The target is the Cys-tRNA(Pro)/Cys-tRNA(Cys) deacylase from Pseudomonadota.

Target sequence: MAATRGTDQLTRAGVAFTLHPYNYDPGAEKIGMAAAEALGLDPHLALKCLMVQVDGRPACCVIPSDASLSMKKVAAAFGAKQAAMMLPAKAEKLTGYHTGGISPFGQRKAVPVALEVTVSTAEKVWINAGQRGLLLGIAPGDALTVSGGKAAALIA

Starting minibinder sequence: SEEEEREVRLYGLAAMIHFRLHLRAVRKIAGGDPFFSPKTAIRNFRNFLDNFSLFLKAWKKRQ

Backbone model:
Amino acid sequence: MAATRGTDQLTRAGVAFTLHPYNYDPGAEKIGMAAAEALGLDPHLALKCLMVQVDGRPACCVIPSDASLSMKKVAAAFGAKQAAMMLPAKAEKLTGYHTGGISPFGQRKAVPVALEVTVSTAEKVWINAGQRGLLLGIAPGDALTVSGGKAAALIA
Amino acid sequence: SEEEEREVRLYGLAAMIHFRLHLRAVRKIAGGDPFFSPKTAIRNFRNFLDNFSLFLKAWKKRQ
Repeated sequence: MAATRGTDQLTRAGVAFTLHPYNYDPGAEKIGMAAAEALGLDPHLALKCLMVQVDGRPACCVIPSDASLSMKKVAAAFGAKQAAMMLPAKAEKLTGYHTGGISPFGQRKAVPVALEVTVSTAEKVWINAGQRGLLLGIAPGDALTVSGGKAAALIA
Repeated sequence: SEEEEREVRLYGLAAMIHFRLHLRAVRKIAGGDPFFSPKTAIRNFRNFLDNFSLFLKAWKKRQ
């Protein structure tokens, strides 16, 4: 079983999850959509982890791979006036993960997490485990509990 | 407006999710699960209250 800081966090929490390795395509335009295709998953339930800044403070948004963030909704979700995407280099440095392998779990520094509310009632979602080419499957309620995150409207 | 109707629905959904997670945390604590602490239950209850407040505000704007 592959071990990442993200899978270690879930293991310590005692929550059930499954691991789903796939062939990572570094040339894909949409990494999350490519992961869903490789694993035969509904791209709405294969989620992408996007690092943002809300009034200059870091935060983490987890949304369907087939969706885009609304910066207005992101700002509202974190009680902020403004939100913007975090630059990839900063996201890698902050989280301790590489782009295409960023997980909301086990980040180097804990940041506020929001999970798109419209998929938070699904039985299972797939989220990067903290390694390129590896997703984990987990119940959204467990993802919220372990990350200390909240369900919120985040997508356009 | 349609945006206001969507806000009512989504804030209501978020409130329900966090209320269920609050109750789950209370049950897990009572059952002795060492991962669940009073902080888990409190966080979810606070998130429930925040979203329920937003739900009520969105509902009033529709009326």

Every structure and outcome here is a computer prediction, not a laboratory measurement.

L13R/I17T/N51E binding outlook: likely very negative. In the starting binder, Leu13 and Ile17 on the first helix cover the target's Val117, Thr121 and Ala151, while Asn51 on the second helix only grazes Ala151. The candidate has no reliable placement on the target. Putting charged and polar groups into a largely nonpolar contact is a plausible cause, but the three substitutions cannot be separated.

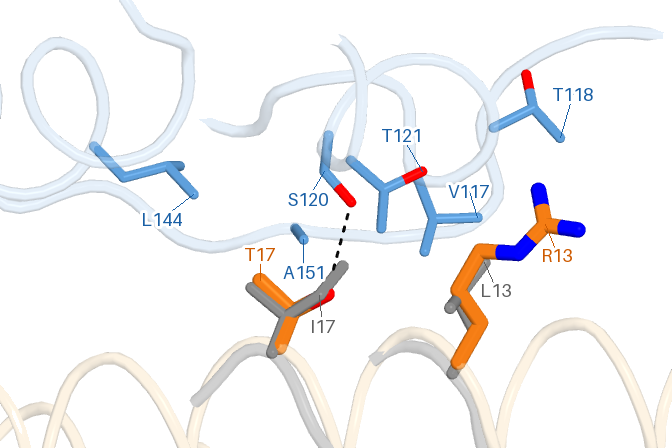
I17T and L13R near the target's Val117, Thr121 and Ala151, with old side chains in gray, new ones in orange and target residues in blue. Dashes in these pictures mark polar contacts in a single prediction; the text follows the consensus of the predictions, so the two can differ.

For the F35V variant, we'd expect binding to be stronger than the starting design's. Phe35, in the binder's loop, lies against the target's Ala13 and Val146, and the smaller valine keeps only Ala13. The contacts do not explain the gain, though they suggest a large ring is not essential here. This becomes the best design so far.

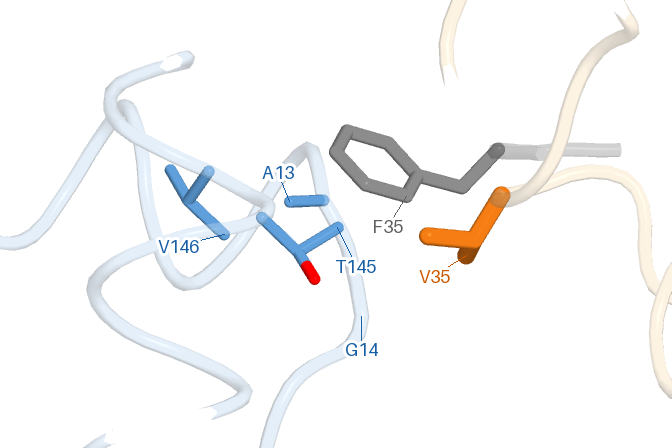
F35V beside the target's Ala13, Thr145 and Val146.

With L10V/L21V, the binder's predicted hold on the target is much looser. On the first helix, Leu10 meets the target's Val117 and Ala153, and Leu21 meets Gly141 and Leu144. With both shortened, no dependable complex emerges. Valine is still hydrophobic, but it reaches less far and suits a helix less well, and either could matter.

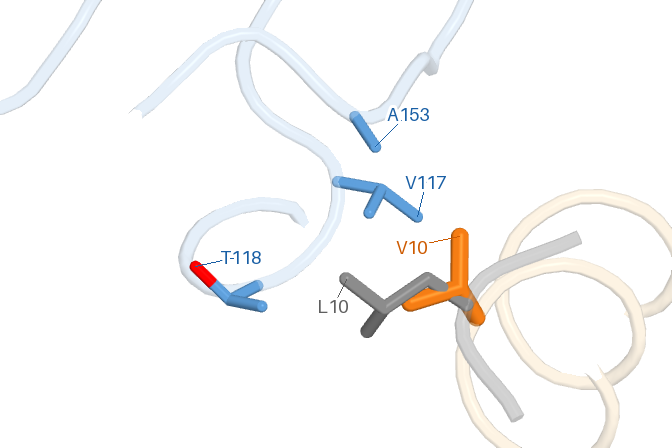
L10V beside the target's Val117, Thr118 and Ala153.

The binding outlook for R6N/L13E/A14V is likely very negative. Removing the binder's Arg6 should ease repulsion from the target's Lys73. However, the candidate also puts a charge where Leu13 covers the target's Val117 and enlarges the binder's Ala14, which sits just off Val117 and Ala151. Its position on the target is uncertain, and any benefit at position 6 is hidden.

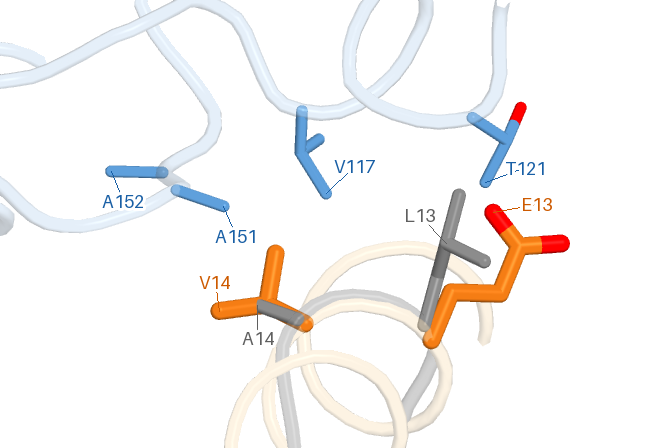
L13E and A14V, overlaid on the earlier design's pose, near the target's Val117, Thr121 and Ala151.

For R20L, we'd expect binding on par with the best design so far. Neither arginine nor leucine at this first-helix position touches the target consistently, which probably explains why losing a charge matters so little. The substitution is not kept.

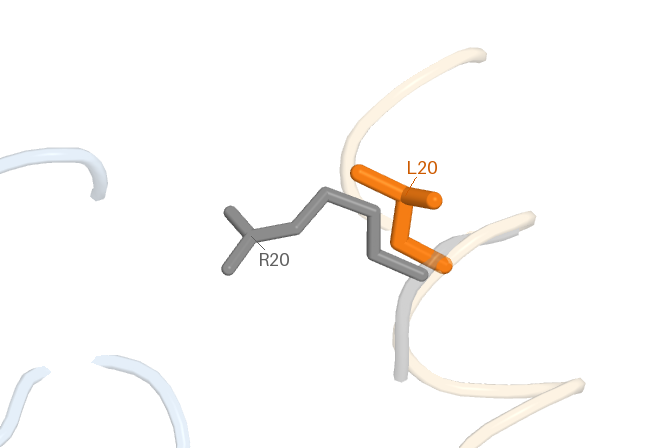
R20L, with no target residue close enough to be drawn.

N51H is predicted to loosen the binder's hold considerably. The binder's Asn51 only brushes the target's Ala151, whereas histidine forms a hydrogen bond to its backbone. Elsewhere, the binder's Leu21 loses the target's Gly141. These small shifts do not account for so large a drop, and they show that an extra hydrogen bond need not improve a design.

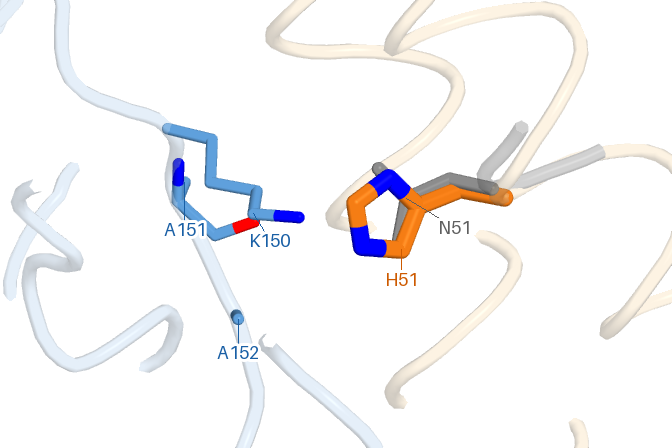
N51H beside the target's Lys150, Ala151 and Ala152.

L21S/V35S/R43H binding outlook: likely very negative. Serines replace the binder's nonpolar contacts with the target's Gly141, Leu144 and Ala13. On the second helix, histidine replaces Arg43, which rests on the target's Gly148 and hydrogen-bonds to the Thr145 backbone. The candidate finds no clear binding position, perhaps because three points of attachment change at once.

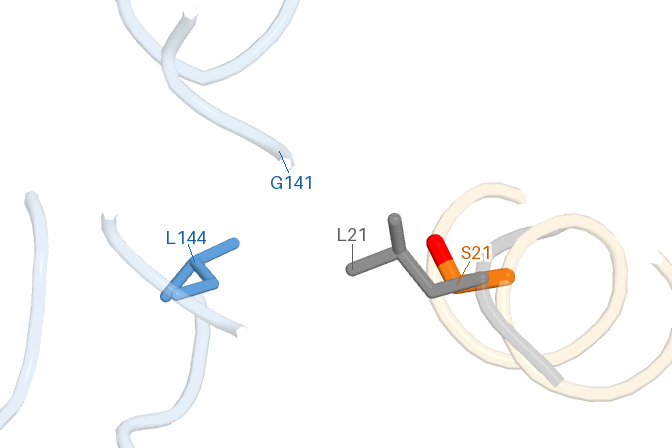
L21S, overlaid on the earlier design's pose, near the target's Gly141 and Leu144.

For H18D/R24K/F36L, we'd expect binding to roughly match the best design so far. Like His18, the binder's Asp18 touches the target's Lys150 and hydrogen-bonds to the Ala151 backbone. Lys24 loses the salt bridge that Arg24 makes with the target's Asp142, and Leu36 only skims the target's Thr145, which Phe36 covers. Meanwhile, the binder's Tyr11, Ala14 and Arg43 gain interactions with the target's Ala153, Val117 and Gly148, respectively. Gains and losses may cancel, and the candidate is set aside.

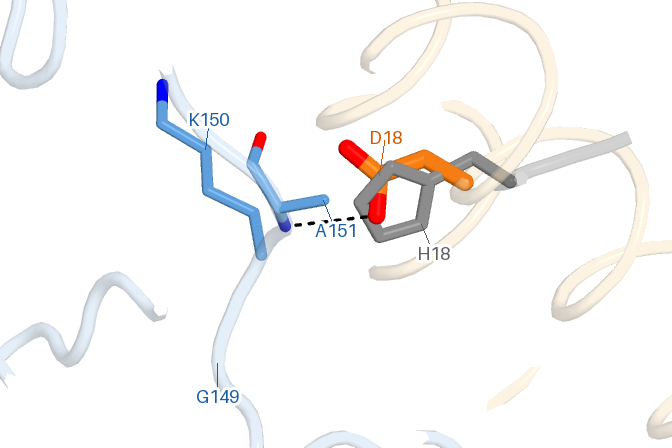
H18D beside the target's Gly149, Lys150 and Ala151.

With L10G/A14P/R24Y, the predicted hold is far looser. Glycine removes the side chain facing the target's Val117 and Ala153, and tyrosine gives up the charge that pairs with the target's Asp142. Glycine and proline also tend to destabilize helices, so the binder's first helix may itself suffer. No convincing complex is modelled.

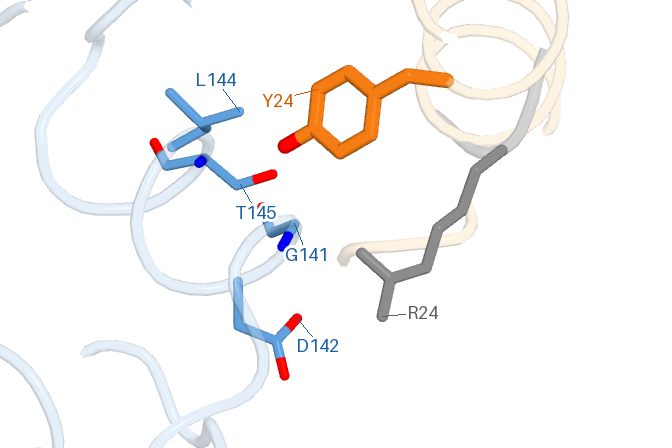
R24Y, overlaid on the earlier design's pose, near the target's Gly141, Asp142 and Thr145.

The binding outlook for H18N/V35F is likely positive. The binder's Asn18 keeps the hydrogen bond to the target's Ala151 backbone but leaves Lys150, and the restored Phe35 spans the target's Ala13, Thr145 and Val146. The binder's Tyr11 and Ala14 settle against the target's Ala153 and Val117, and its Arg24 adds a hydrogen bond to Thr145, although its Leu21 loses Gly141.

This becomes the best design so far. It differs from the start only by H18N, so asparagine is favored over histidine when Phe35 is present, perhaps because a compact polar group lets the helix sit closer. Whether phenylalanine beats valine alongside Asn18 remains untested.

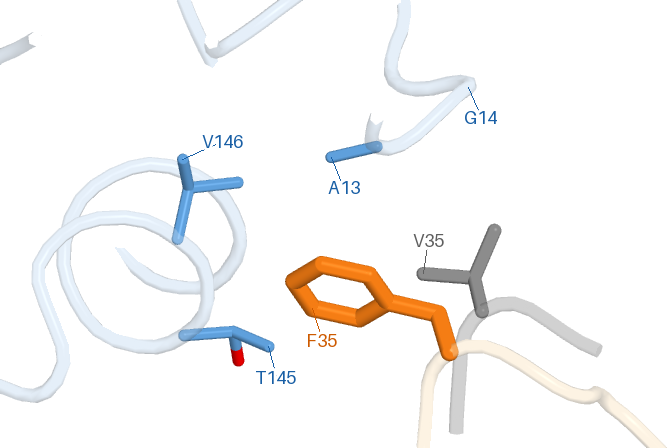
V35F beside the target's Ala13, Thr145 and Val146.

For F35H/N47Q, we'd expect much weaker binding than the best design so far. The binder's His35 keeps the target's Ala13 and hydrogen-bonds to the Arg12 backbone, but loses Thr145 and Val146. On the second helix, Gln47 retains Asn47's contact with the target's Lys150 and adds a hydrogen bond to the Gly148 backbone. The binder's Asn18 and Leu21 also gain contacts. A polar ring may suit the Ala13 patch poorly, but neither substitution is tested alone.

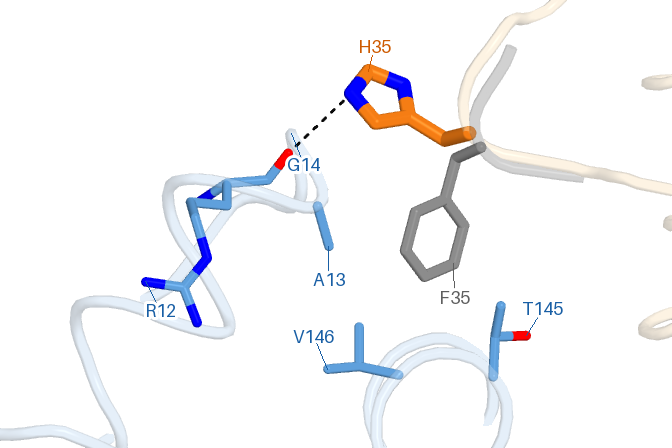
F35H beside the target's Arg12, Ala13, Thr145 and Val146.

E3Q/N47W/K61W is predicted to loosen the hold greatly. The binder loses Glu3's salt bridge to the target's Lys73 and gains a bulky ring where Asn47 meets the target's Lys150. Replacing the binder's Lys61 does remove a like charge near the target's Lys72, yet the candidate has no trustworthy placement. Crowding and the lost charge pair are both possible causes.

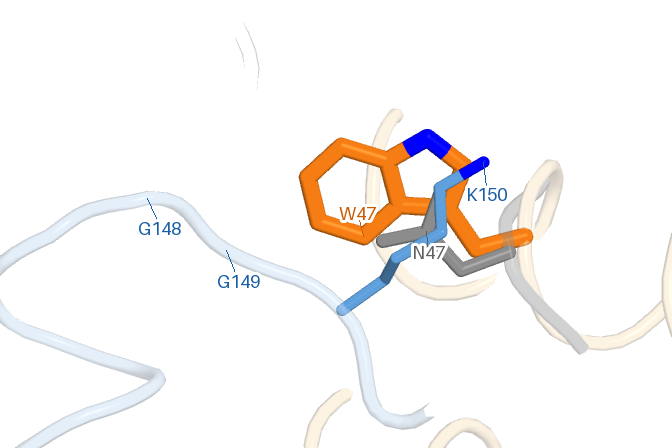
N47W beside the target's Gly148, Gly149 and Lys150.

A14L/N18M binding outlook: likely very negative. The binder's Ala14 already touches the target's Val117, so leucine may have no room. Methionine at 18 lacks the polar group that lets asparagine bond to the target's Ala151 backbone. Despite the added hydrophobic surface, the modelled binder does not settle on the target.

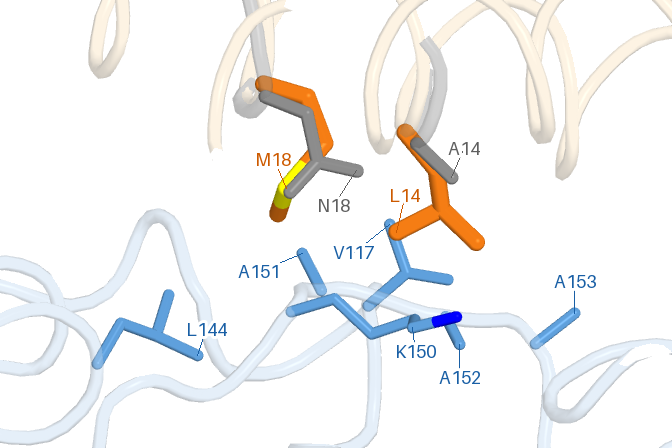
A14L and N18M, overlaid on the earlier design's pose, near the target's Val117, Lys150 and Ala151.

For A14P, we'd expect binding far below that of the best design so far. This substitution alone, at the binder's contact with the target's Val117, leaves the complex poorly defined. Proline cannot donate the backbone hydrogen bond a helix needs, so it probably distorts the stretch carrying the binder's Leu10, Leu13, Ile17 and Asn18.

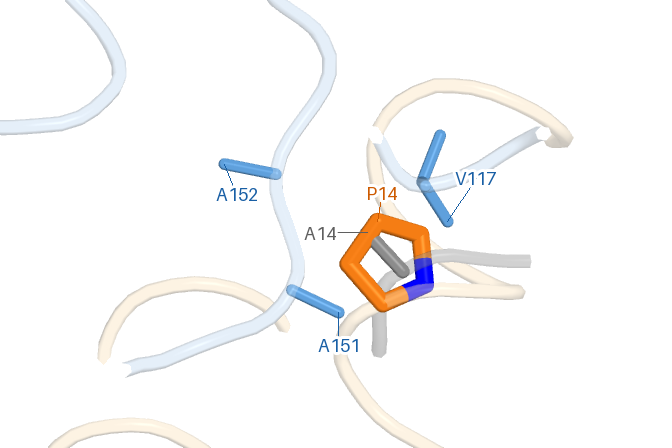
A14P beside the target's Val117, Ala151 and Ala152.

With R6K/L21F/F35Y, the predicted hold is much looser. The binder's Lys6 avoids Arg6's close approach to the target's Lys73, Phe21 reaches the target's Gly141 as well as Leu144, and Tyr35 keeps all of Phe35's partners. The contacts look no worse and do not explain the result. Extra bulk at 21 or the hydroxyl at 35 could be responsible.

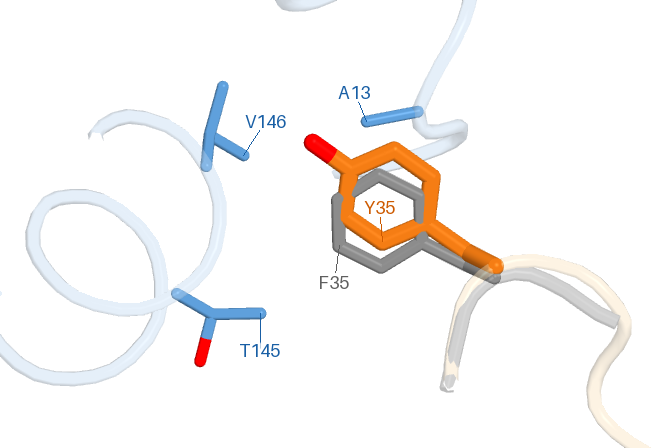
F35Y beside the target's Ala13, Thr145 and Val146.

The binding outlook for L13Y is likely very negative. The binder's Leu13 sits snugly on the target's Val117, which tyrosine hardly reaches despite its size. This single substitution suggests that the site needs leucine's branched aliphatic shape, consistent with the poor showing of the candidates carrying arginine or glutamate here.

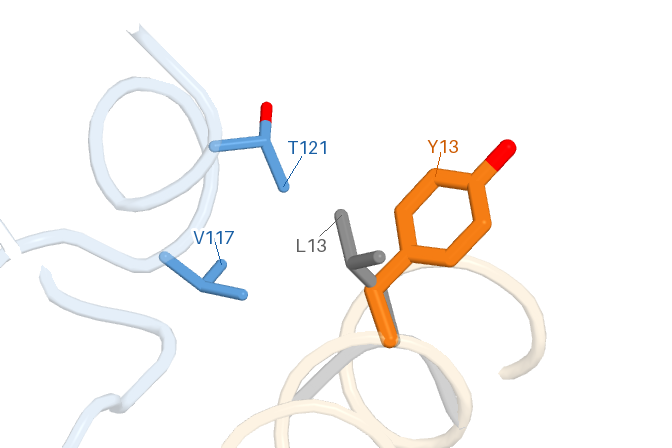
L13Y beside the target's Val117 and Thr121.

For E3Q/Y11L/F35M, we'd expect much weaker binding than the best design so far. In the binder, Gln3 loses the salt bridge to the target's Lys73, Leu11 mostly withdraws from Ala153, and Met35 keeps only Ala13. The binder's Leu10 picks up the target's Thr118, evidently not enough to compensate. Val35 also touches only Ala13 and fares well, so the smaller loop contact is not a sufficient explanation.

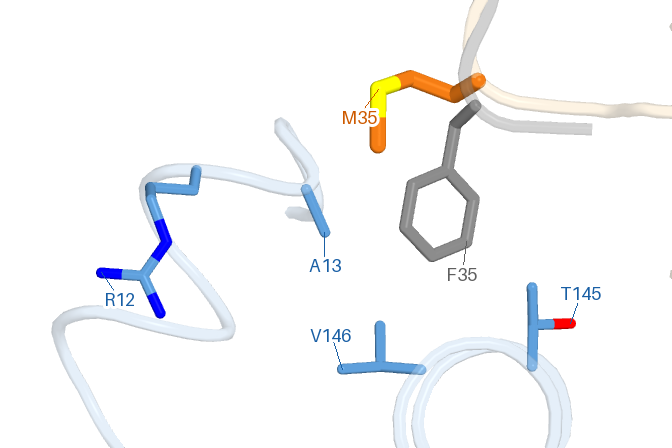
F35M beside the target's Ala13, Thr145 and Val146.

R24K/T40D/N51E is predicted to tighten the binder's hold. The binder's Glu51 trades Asn51's hydrogen bond to the target's Ala151 backbone for a salt bridge with Lys150 and packing against Lys150 and Ala152. Lys24 keeps the salt bridge to the target's Asp142 but drops the hydrogen bond to Thr145, and position 40 makes no lasting contact before or after. The binder's Asn18 gains the target's Lys150, while its Ile17 loses Ser120 and Thr121.

The new charge pair is the most plausible source of the gain, though it is not isolated. N51E also appears in the first candidate, so it cannot be counted on to offset other substitutions. All three are carried forward.

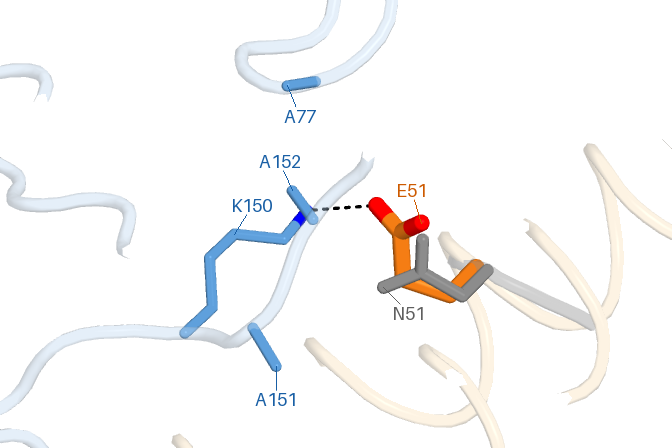
N51E beside the target's Lys150, Ala151 and Ala152.

That candidate is the best design overall. It carries H18N/R24K/T40D/N51E relative to the start, its interface is modelled with confidence, and its predicted binding is far stronger than the starting design's.

Final sequence: SEEEEREVRLYGLAAMINFRLHLKAVRKIAGGDPFFSPKDAIRNFRNFLDEFSLFLKAWKKRQ

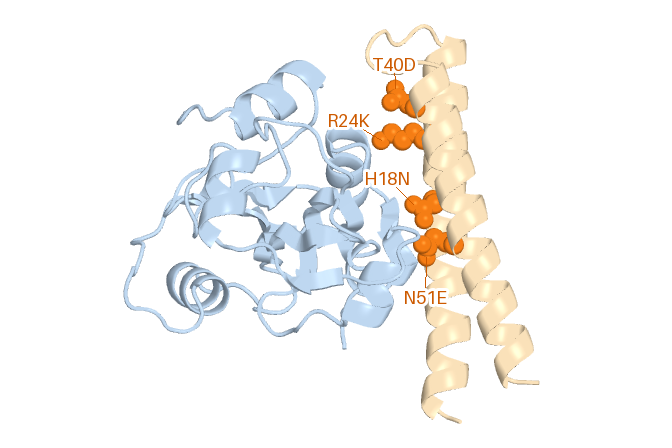
The whole final complex, with the target in pale blue, the binder in pale orange and the side chains that differ from the start as orange spheres.

The predictions favor an intact first helix presenting aliphatic side chains to the target: Leu10, Leu13 and a small Ala14 around Val117, Ile17 on Ala151, and Leu21 on Leu144. The binder's loop does well with phenylalanine or valine at 35 against the target's Ala13, with Phe36 on Thr145. Binder position 18 suits a compact polar group, asparagine above all, bonded to the target's Ala151 backbone.

Around these contacts, the favored design offers a positive residue at 24 to the target's Asp142, Arg43 to Gly148, and Asn47 and an acidic Glu51 to Lys150. The clearest things to avoid in the binder are proline at 14, tyrosine at 13 and histidine at 51. Candidates that shorten the helix leucines or make them polar, enlarge Ala14 or Asn47, or neutralize Glu3 are also disfavored, although that evidence comes only from combined substitutions.